# Mutating a minibinder against a bacterial DUF3221 protein

The target is a bacterial DUF3221 domain-containing protein. Its binding site consists mostly of loops, with a small contribution from strands, and offers exposed backbone, acidic side chains and some hydrophobic surface.

Target sequence: MKRWLSILAVLGCIVALSGCKNGNEAGQAYFNARVLEVNKEYVDVRCIEAFNSGISVDEEFSVTKDVVSAGGAPELNVDDNIRVVFNGDVMESDPLQIGTVYTIYLLDENGEVIPNN

Starting binder, a helical design of 75 residues: GLSEEEVNELAAEYRKAREEYRKAIKAGASKEELRRLLAEALALMEILAKYYKEYPNEGKLKSYRDFLEFVAKNQ

Computed backbone of the complex, before any changes:
């Protein structure tokens, strides 16, 4: 197989994307998602807006409710729209799991962050 | 080398390519289409595997081996 031609195409795309971080800071990223299911320790979510987080739209994840923020996560319900703020890593479990979750925000009907208490 | 942010973006592209290959297998796609999709996934995996061998992450490396096993079973 001529894999080096495919590698050149992929590397070209990576170089083009590497200079354009939208809304993310080093060591911190975020994406918007919809809550599919609520469990005691975790929620299952589907990404609806990626913001160059390293997450793709329609990917599904398990997200811990035990967030780093001292205020904790807000109450989450099925069909809530949320923003997940995390360290940019995805753990290769089944299902996929978001790495360190710094905080979770509820979003209003306009997609804007609702501050946590 | 690659930054963590660049690696995470590559990882996202890899997960997308991997999922497209898995879906194509399920859908009974042509051998030509399967080879194209697989080549894309393996090109990304090669870069990522090199990174995670240098900056060890057993979970990532195991997932790459698991995908190679999936590929072998479906050829």
């Amino acid at each position: 197989m001529k894999r080096w031609l495919s590698i050149l195409a992929v590397l070209g795309c990576i170089v083009a994307l590497s200079g354009c971080k939208n809304g993310n800071e080093a060591g911190q990223a975020y994406f918007n998602a919809r809550v599919l299911e609520v469990n005691k320790e975790y929620v299952d979510v589907r990404c609806i807006e990626a913001f160059n987080s390293g997450i793709s739209v329609d990917e599904e994840f398990s997200v811990t409710k035990d967030v780093v923020s001292a205020g904790g996560a807000p109450e989450l319900n099925v069909d809530d729209n949320i923003r997940v703020v995390f360290n940019g890593d995805v753990m290769e479990s089944d299902p996929l799991q978001i790495g360190t979750v710094y905080t979770i925000y509820l979003l209003d009907e306009n997609g804007e962050v609702i501050p946590n208490n | 080398g690659l930054s963590e942010e660049e690696v995470n973006e590559l990882a996202a592209e890899y997960r997308k390519a991997r999922e497209e290959y898995r879906k194509a297998i399920k859908a009974g796609a042509s051998k030509e289409e399967l080879r194209r999709l697989l080549a894309e996934a393996l090109a990304l995996m090669e870069i990522l595997a090199k990174y995670y061998k240098e900056y060890p992450n057993e979970g990532k490396l195991k997932s790459y081996r698991d995908f190679l096993e999936f590929v072998a079973k479906n050829q």

All structures and effects on binding are computed, and only experiments could confirm them. Each mutant is made from and compared with the working design, the best so far. Residues belong to the binder unless assigned to the target.

## 1. N8Q+A12S+R18K

In helix 1, N8 hydrogen-bonds to the backbone of target G88, A12 rests on target G54, and R18 forms a salt bridge with target E92. What do these conservative mutations do?

They are predicted to be strongly deleterious, and no reliable pose emerges. These contacts may depend on exact side-chain length and shape.

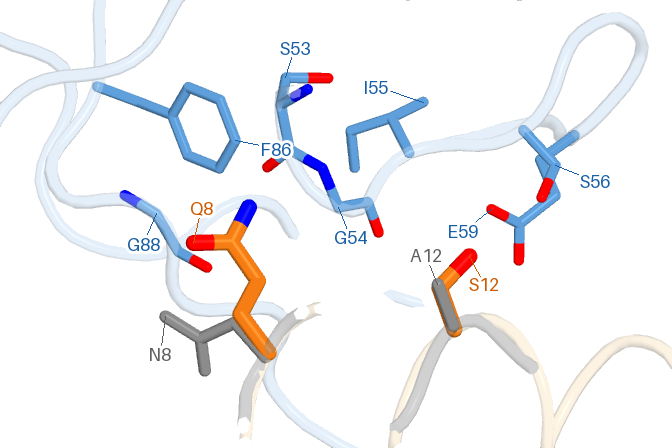
N8Q+A12S near target G54 and G88, with old side chains gray, new ones orange and target residues blue. Here and below, any dashes link polar atoms that lie close in one sampled model; the text counts only contacts that most of the models share.

## 2. E9Y+L10Y

E9 pairs with target K21, and L10 lies against target I14. How do two tyrosines fare here in helix 1?

Predicted affinity is lower. The new contacts are uncertain, but tyrosine cannot keep the salt bridge, which may contribute.

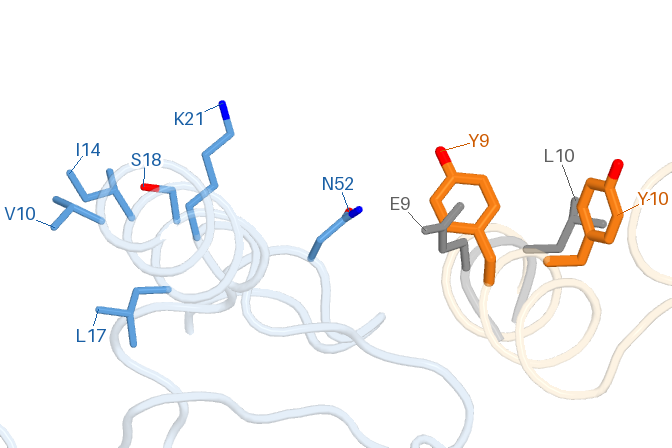
E9Y+L10Y beside target I14, S18 and K21.

## 3. R15L+K60Y

R15 in helix 1 pairs with target E59, bonds to target G54's backbone and covers target V90 and L96. K60 in helix 3 pairs with target D89, bonds to target V90's backbone and touches target E92. What if both become uncharged?

Predicted affinity is much lower, with no dependable pose. Losing both salt bridges and both backbone bonds is the likely cause.

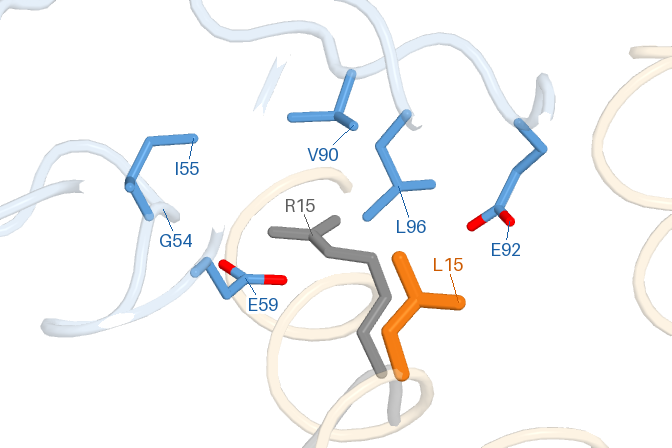
R15L among target G54, E59, V90 and L96.

## 4. N8Q+A12V

N8 meets target G88, and A12 meets target G54. What happens when both grow?

The pair is predicted to be strongly deleterious, leaving the binder's placement unclear. Glutamine may overshoot the backbone bond, or branched valine may crowd the loop.

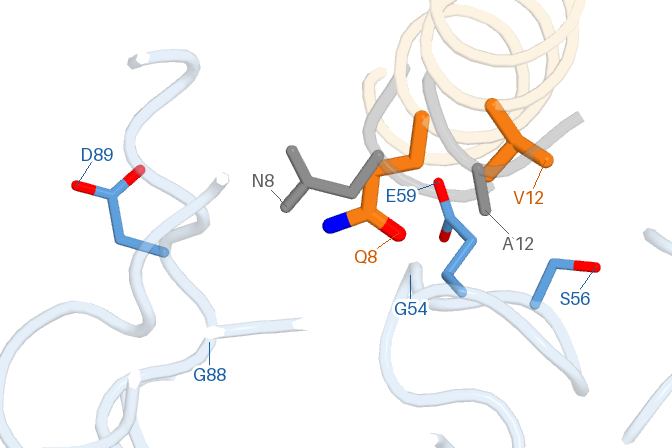
N8Q+A12V near target G54, S56 and G88.

## 5. E46K+K53G

Neither E46 nor K53, in helix 2, consistently touches the target. Does changing them matter?

The mutant has lower predicted affinity and no settled pose. Contacts do not explain this, though glycine may weaken the helix.

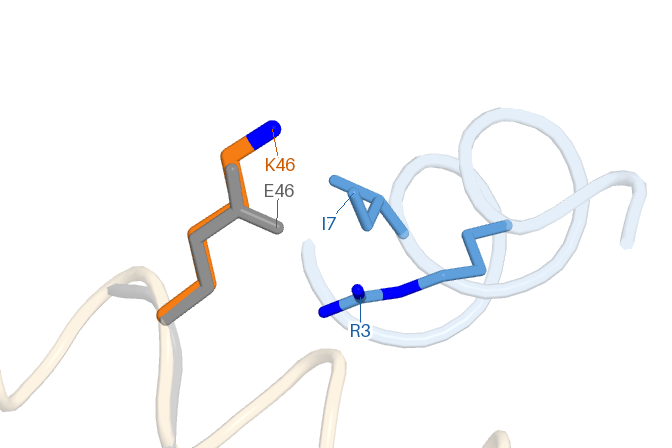
E46K with target R3 and I7.

## 6. E5H+L42M+E46T

E5 in helix 1 grazes target K21 and A26, while L42 and E46 in helix 2 have no regular partner. How does this combination fare?

It is predicted to be strongly deleterious. No trustworthy pose results, and the old contacts offer little explanation.

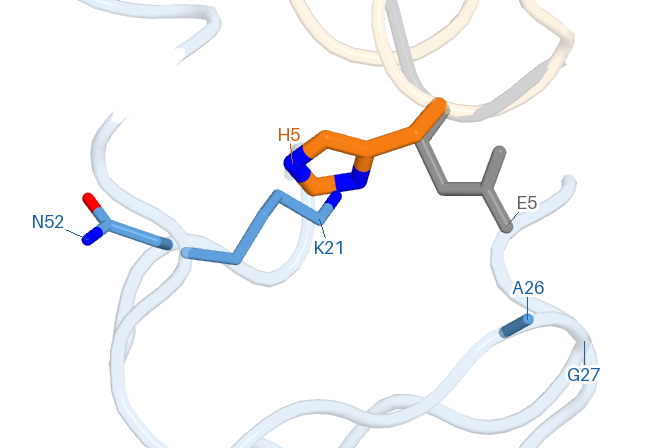
E5H near target K21, A26 and N52.

## 7. N8M+R15L+I47S

N8 bonds to target G88, R15 to target G54 and E59, and I47 in helix 2 contacts target L11. What follows from swapping polar and hydrophobic character?

Predicted affinity is far lower, and the interface is unresolved. A probable reason is that methionine and leucine side chains cannot replace the hydrogen bonds.

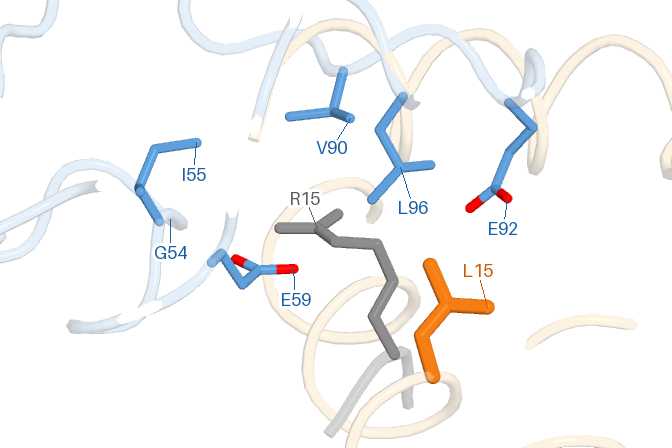
R15L beside target G54, E59 and L96.

## 8. E6L+A43L+K60R

E6 in helix 1 touches target S18, A43 in helix 2 touches target I7, and K60 engages target D89, V90 and E92. What do two leucines and an arginine bring?

The predicted effect is strongly deleterious, with no clear pose. Arginine may fit poorly despite keeping the charge, but either leucine could also be responsible.

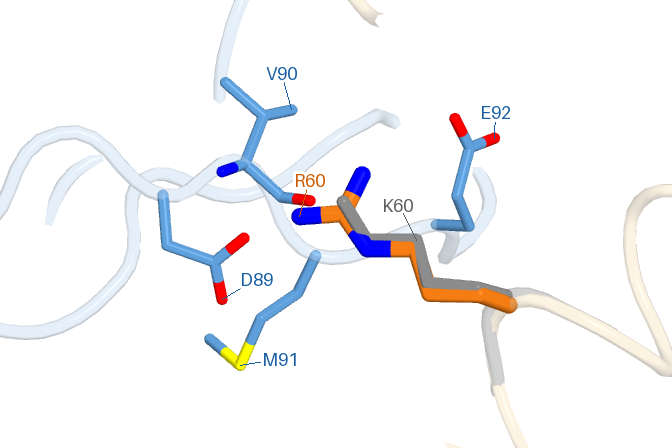
K60R near target D89, V90 and E92.

## 9. E5D+L10T+K60E

E5 brushes target K21 and A26, L10 contacts target I14, and K60 pairs with target D89. How does binding respond?

Predicted affinity is much lower. The new geometry is uncertain, but target D89 and E92 would plausibly repel E60.

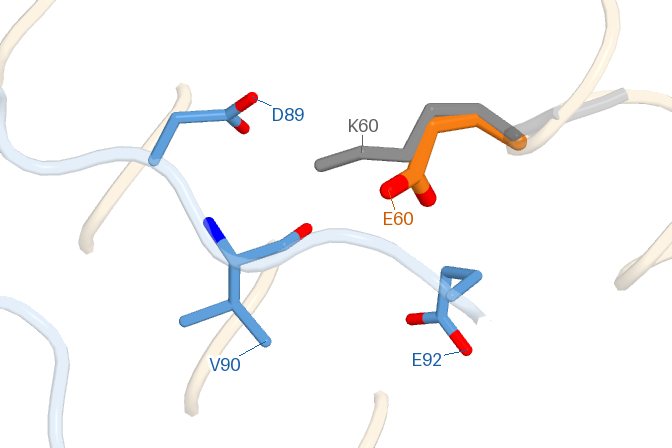
K60E beside target D89, V90 and E92.

## 10. R18K+K60L

R18 and K60 form salt bridges with target E92 and D89, respectively. What do lysine and leucine do in their places?

They are predicted to be deleterious, and the binder cannot be placed reliably. Leucine's inability to pair with target D89 may contribute.

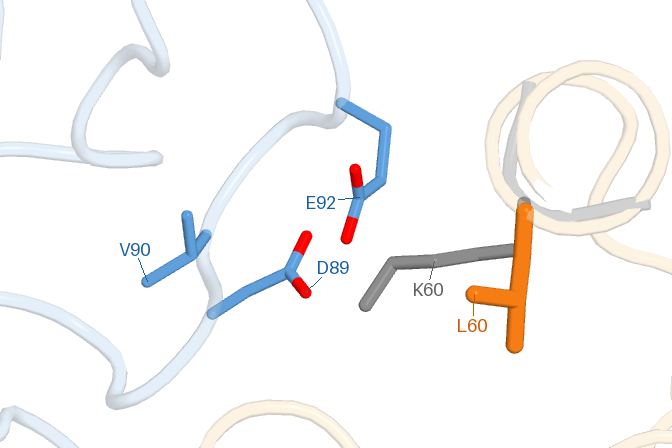
K60L with target D89, V90 and E92.

## 11. E5H+A27E

E5 only skims target K21 and A26, and A27, farther along helix 1, has no stable contact. What comes of this pair?

It is predicted to be beneficial, and the mutant becomes the working design. H5 rests against target A26, E9 gains a hydrogen bond to target G54's backbone, and E27 finds no steady partner. Helix 1 may sit better, but H5 also appeared in mutant 6, so neither mutation earns sole credit.

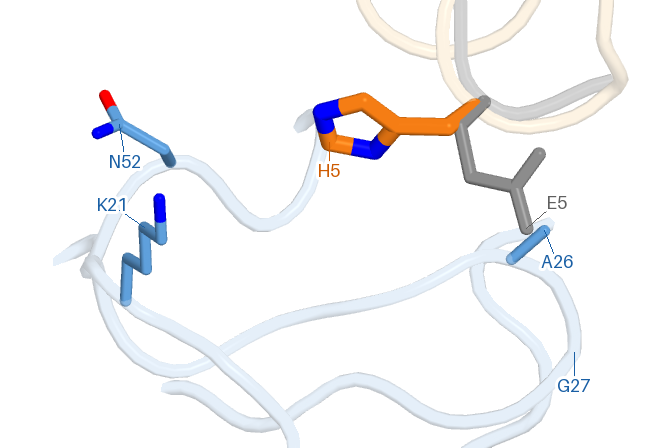
E5H near target K21, A26 and N52.

## 12. H5F+E9Q+R15M

H5 contacts target A26, E9 and R15 bond to target G54, and R15 also pairs with target E59. What if all three change?

Predicted affinity is far lower, without a credible pose. Methionine might preserve some of arginine's packing, but the missing polar tip is a likely cost.

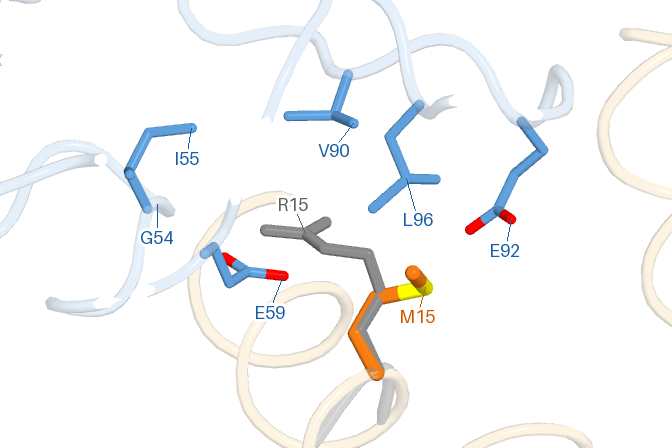
R15M among target G54, E59 and V90.

## 13. E9R+R15Y+Y52W

E9 and R15 share target G54's backbone, R15 reaches target E59, and Y52 in helix 2 lacks a lasting contact. How do these bulky replacements fare?

They are predicted to be strongly deleterious. No new contacts can be assigned, though losing the salt bridge to target E59 may again matter.

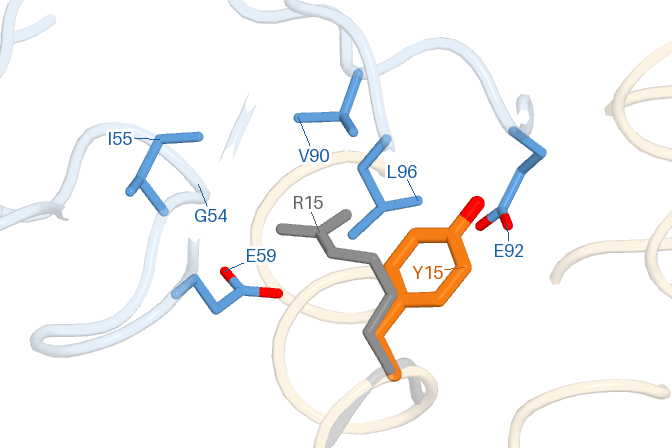
R15Y near target G54, E59 and L96.

## 14. H5D+R18L

H5 lies against target A26, and R18 pairs with target E92. What does a more negative helix 1 do?

It gives much lower predicted affinity and an uncertain pose. Removing a salt bridge while adding an acid probably suits this acidic site poorly.

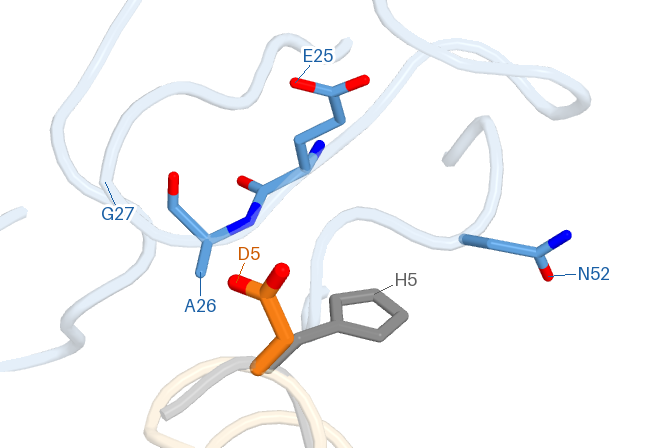
H5D beside target E25, A26 and N52.

## 15. R15E+S63N

R15 pairs with target E59, while S63 in helix 3 touches and hydrogen-bonds to target E92. What is the effect of replacing both?

The mutations are predicted to be strongly deleterious, with no well-defined complex. Repulsion between E15 and target E59 is a plausible cause.

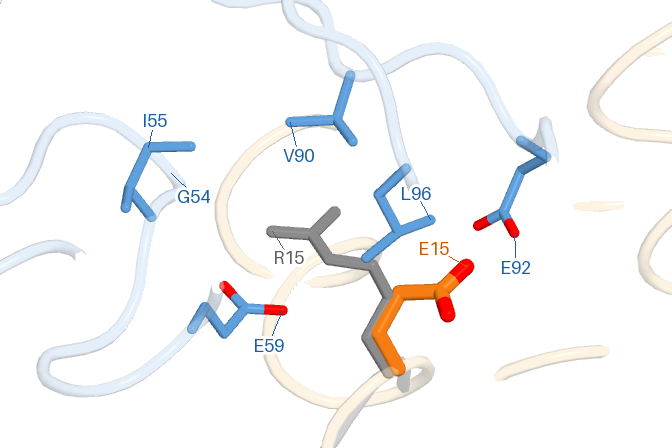
R15E with target G54, E59 and E92.

## 16. E4K+E9I+A12M

In helix 1, E4 grazes target A26, E9 bonds to target G54, and A12 rests on that same glycine. How does this trio compare?

Predicted affinity is higher, and all three mutations are carried forward. M12 spreads over target G54, I55 and S56, and I9 contacts target I14 and N52. H5 now touches and hydrogen-bonds to target N52, while K4 has no consistent partner. Broader packing and less negative charge may both help.

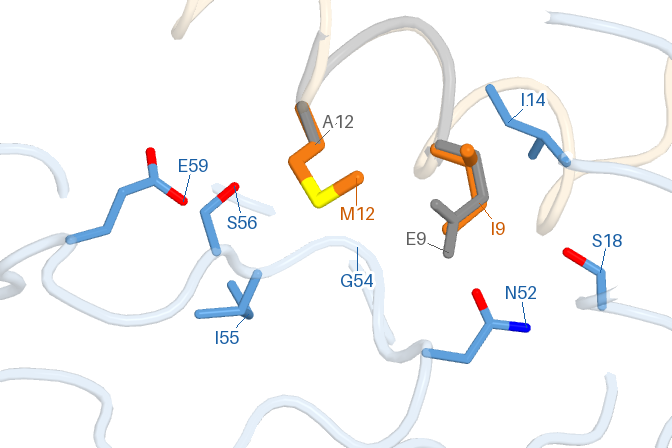
A12M+E9I near target I14, N52, G54, I55 and S56.

## 17. I9Q+A39D+N57D

I9 contacts target I14 and N52, A39 in helix 2 touches target R3, and loop residue N57 has no regular contact. What do an amide and two acids do?

Together they are predicted to be beneficial, and they join the working design. Q9 hydrogen-bonds to both the backbone and side chain of target N52, which H5 releases. D39 makes no lasting contact, and D57 sits near the like charge of target D89. Q9's bonds may outweigh these apparent costs, although no mutant isolates them.

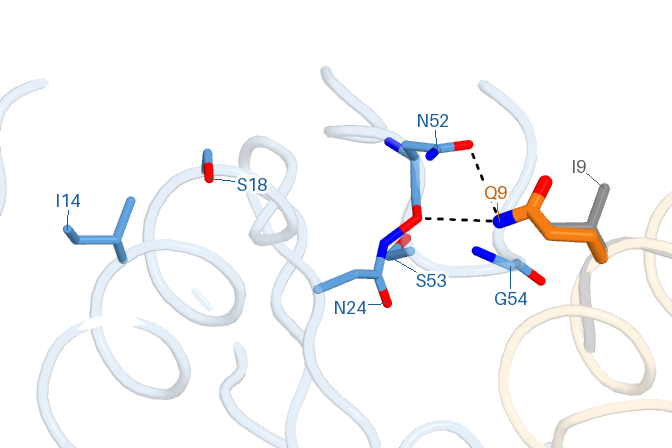
I9Q beside target I14, N52 and G54.

## 18. M12I+R18A

M12 covers target G54, I55 and S56, and R18 pairs with target E92. What happens with shorter side chains?

Predicted affinity is much lower, and the pose is unreliable. Alanine cannot form the salt bridge, and branched isoleucine may fit the loop less well.

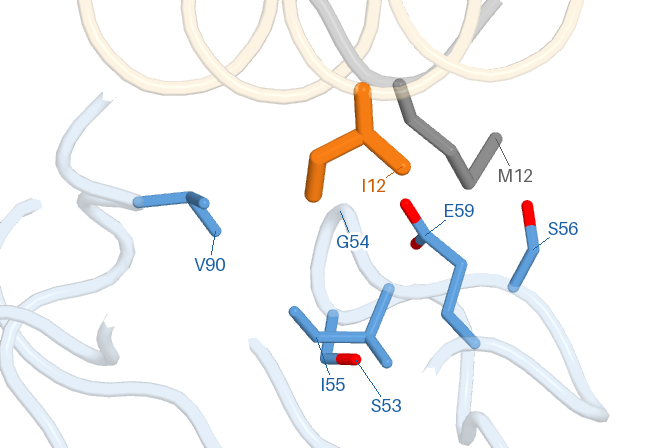
M12I near target G54, I55 and S56.

## The resulting design

Mutant 17 is the best overall, with a confidently modelled interface and far higher predicted affinity than the start. It carries E4K+E5H+E9Q+A12M+A27E+A39D+N57D.

Final sequence: GLSKHEVNQLAMEYRKAREEYRKAIKEGASKEELRRLLDEALALMEILAKYYKEYPDEGKLKSYRDFLEFVAKNQ

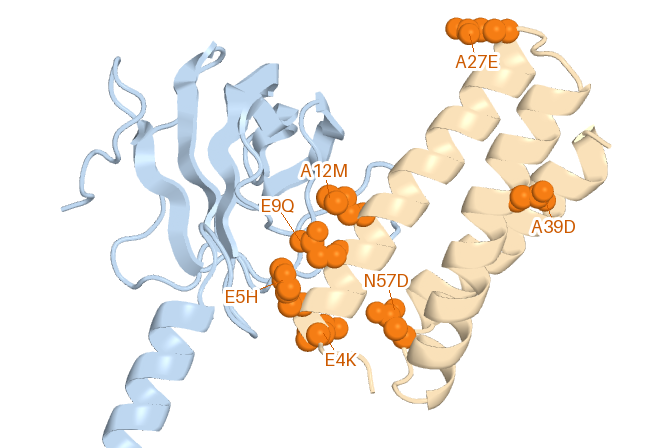
The final complex, with the target pale blue, the binder pale orange and side chains that differ from the start as orange spheres.

## What this target wants

Because mutations always came in groups, single-position preferences are inferences. The predictions favor positive side chains facing the target's acids: R15 for target E59, R18 for target E92 and K60 for target D89. They also favor hydrogen bonds to loop backbone, from N8, Q9, R15 and K60 to target G88, N52, G54 and V90, respectively. Flexible, unbranched M12 suits target G54 to S56, and small, polar S63 suits target E92.

The predictions argue against replacing N8, R15, R18 or K60, even conservatively, since every such mutant has lower predicted affinity. They also disfavor branched valine or isoleucine at position 12, and acids at positions 15 and 60.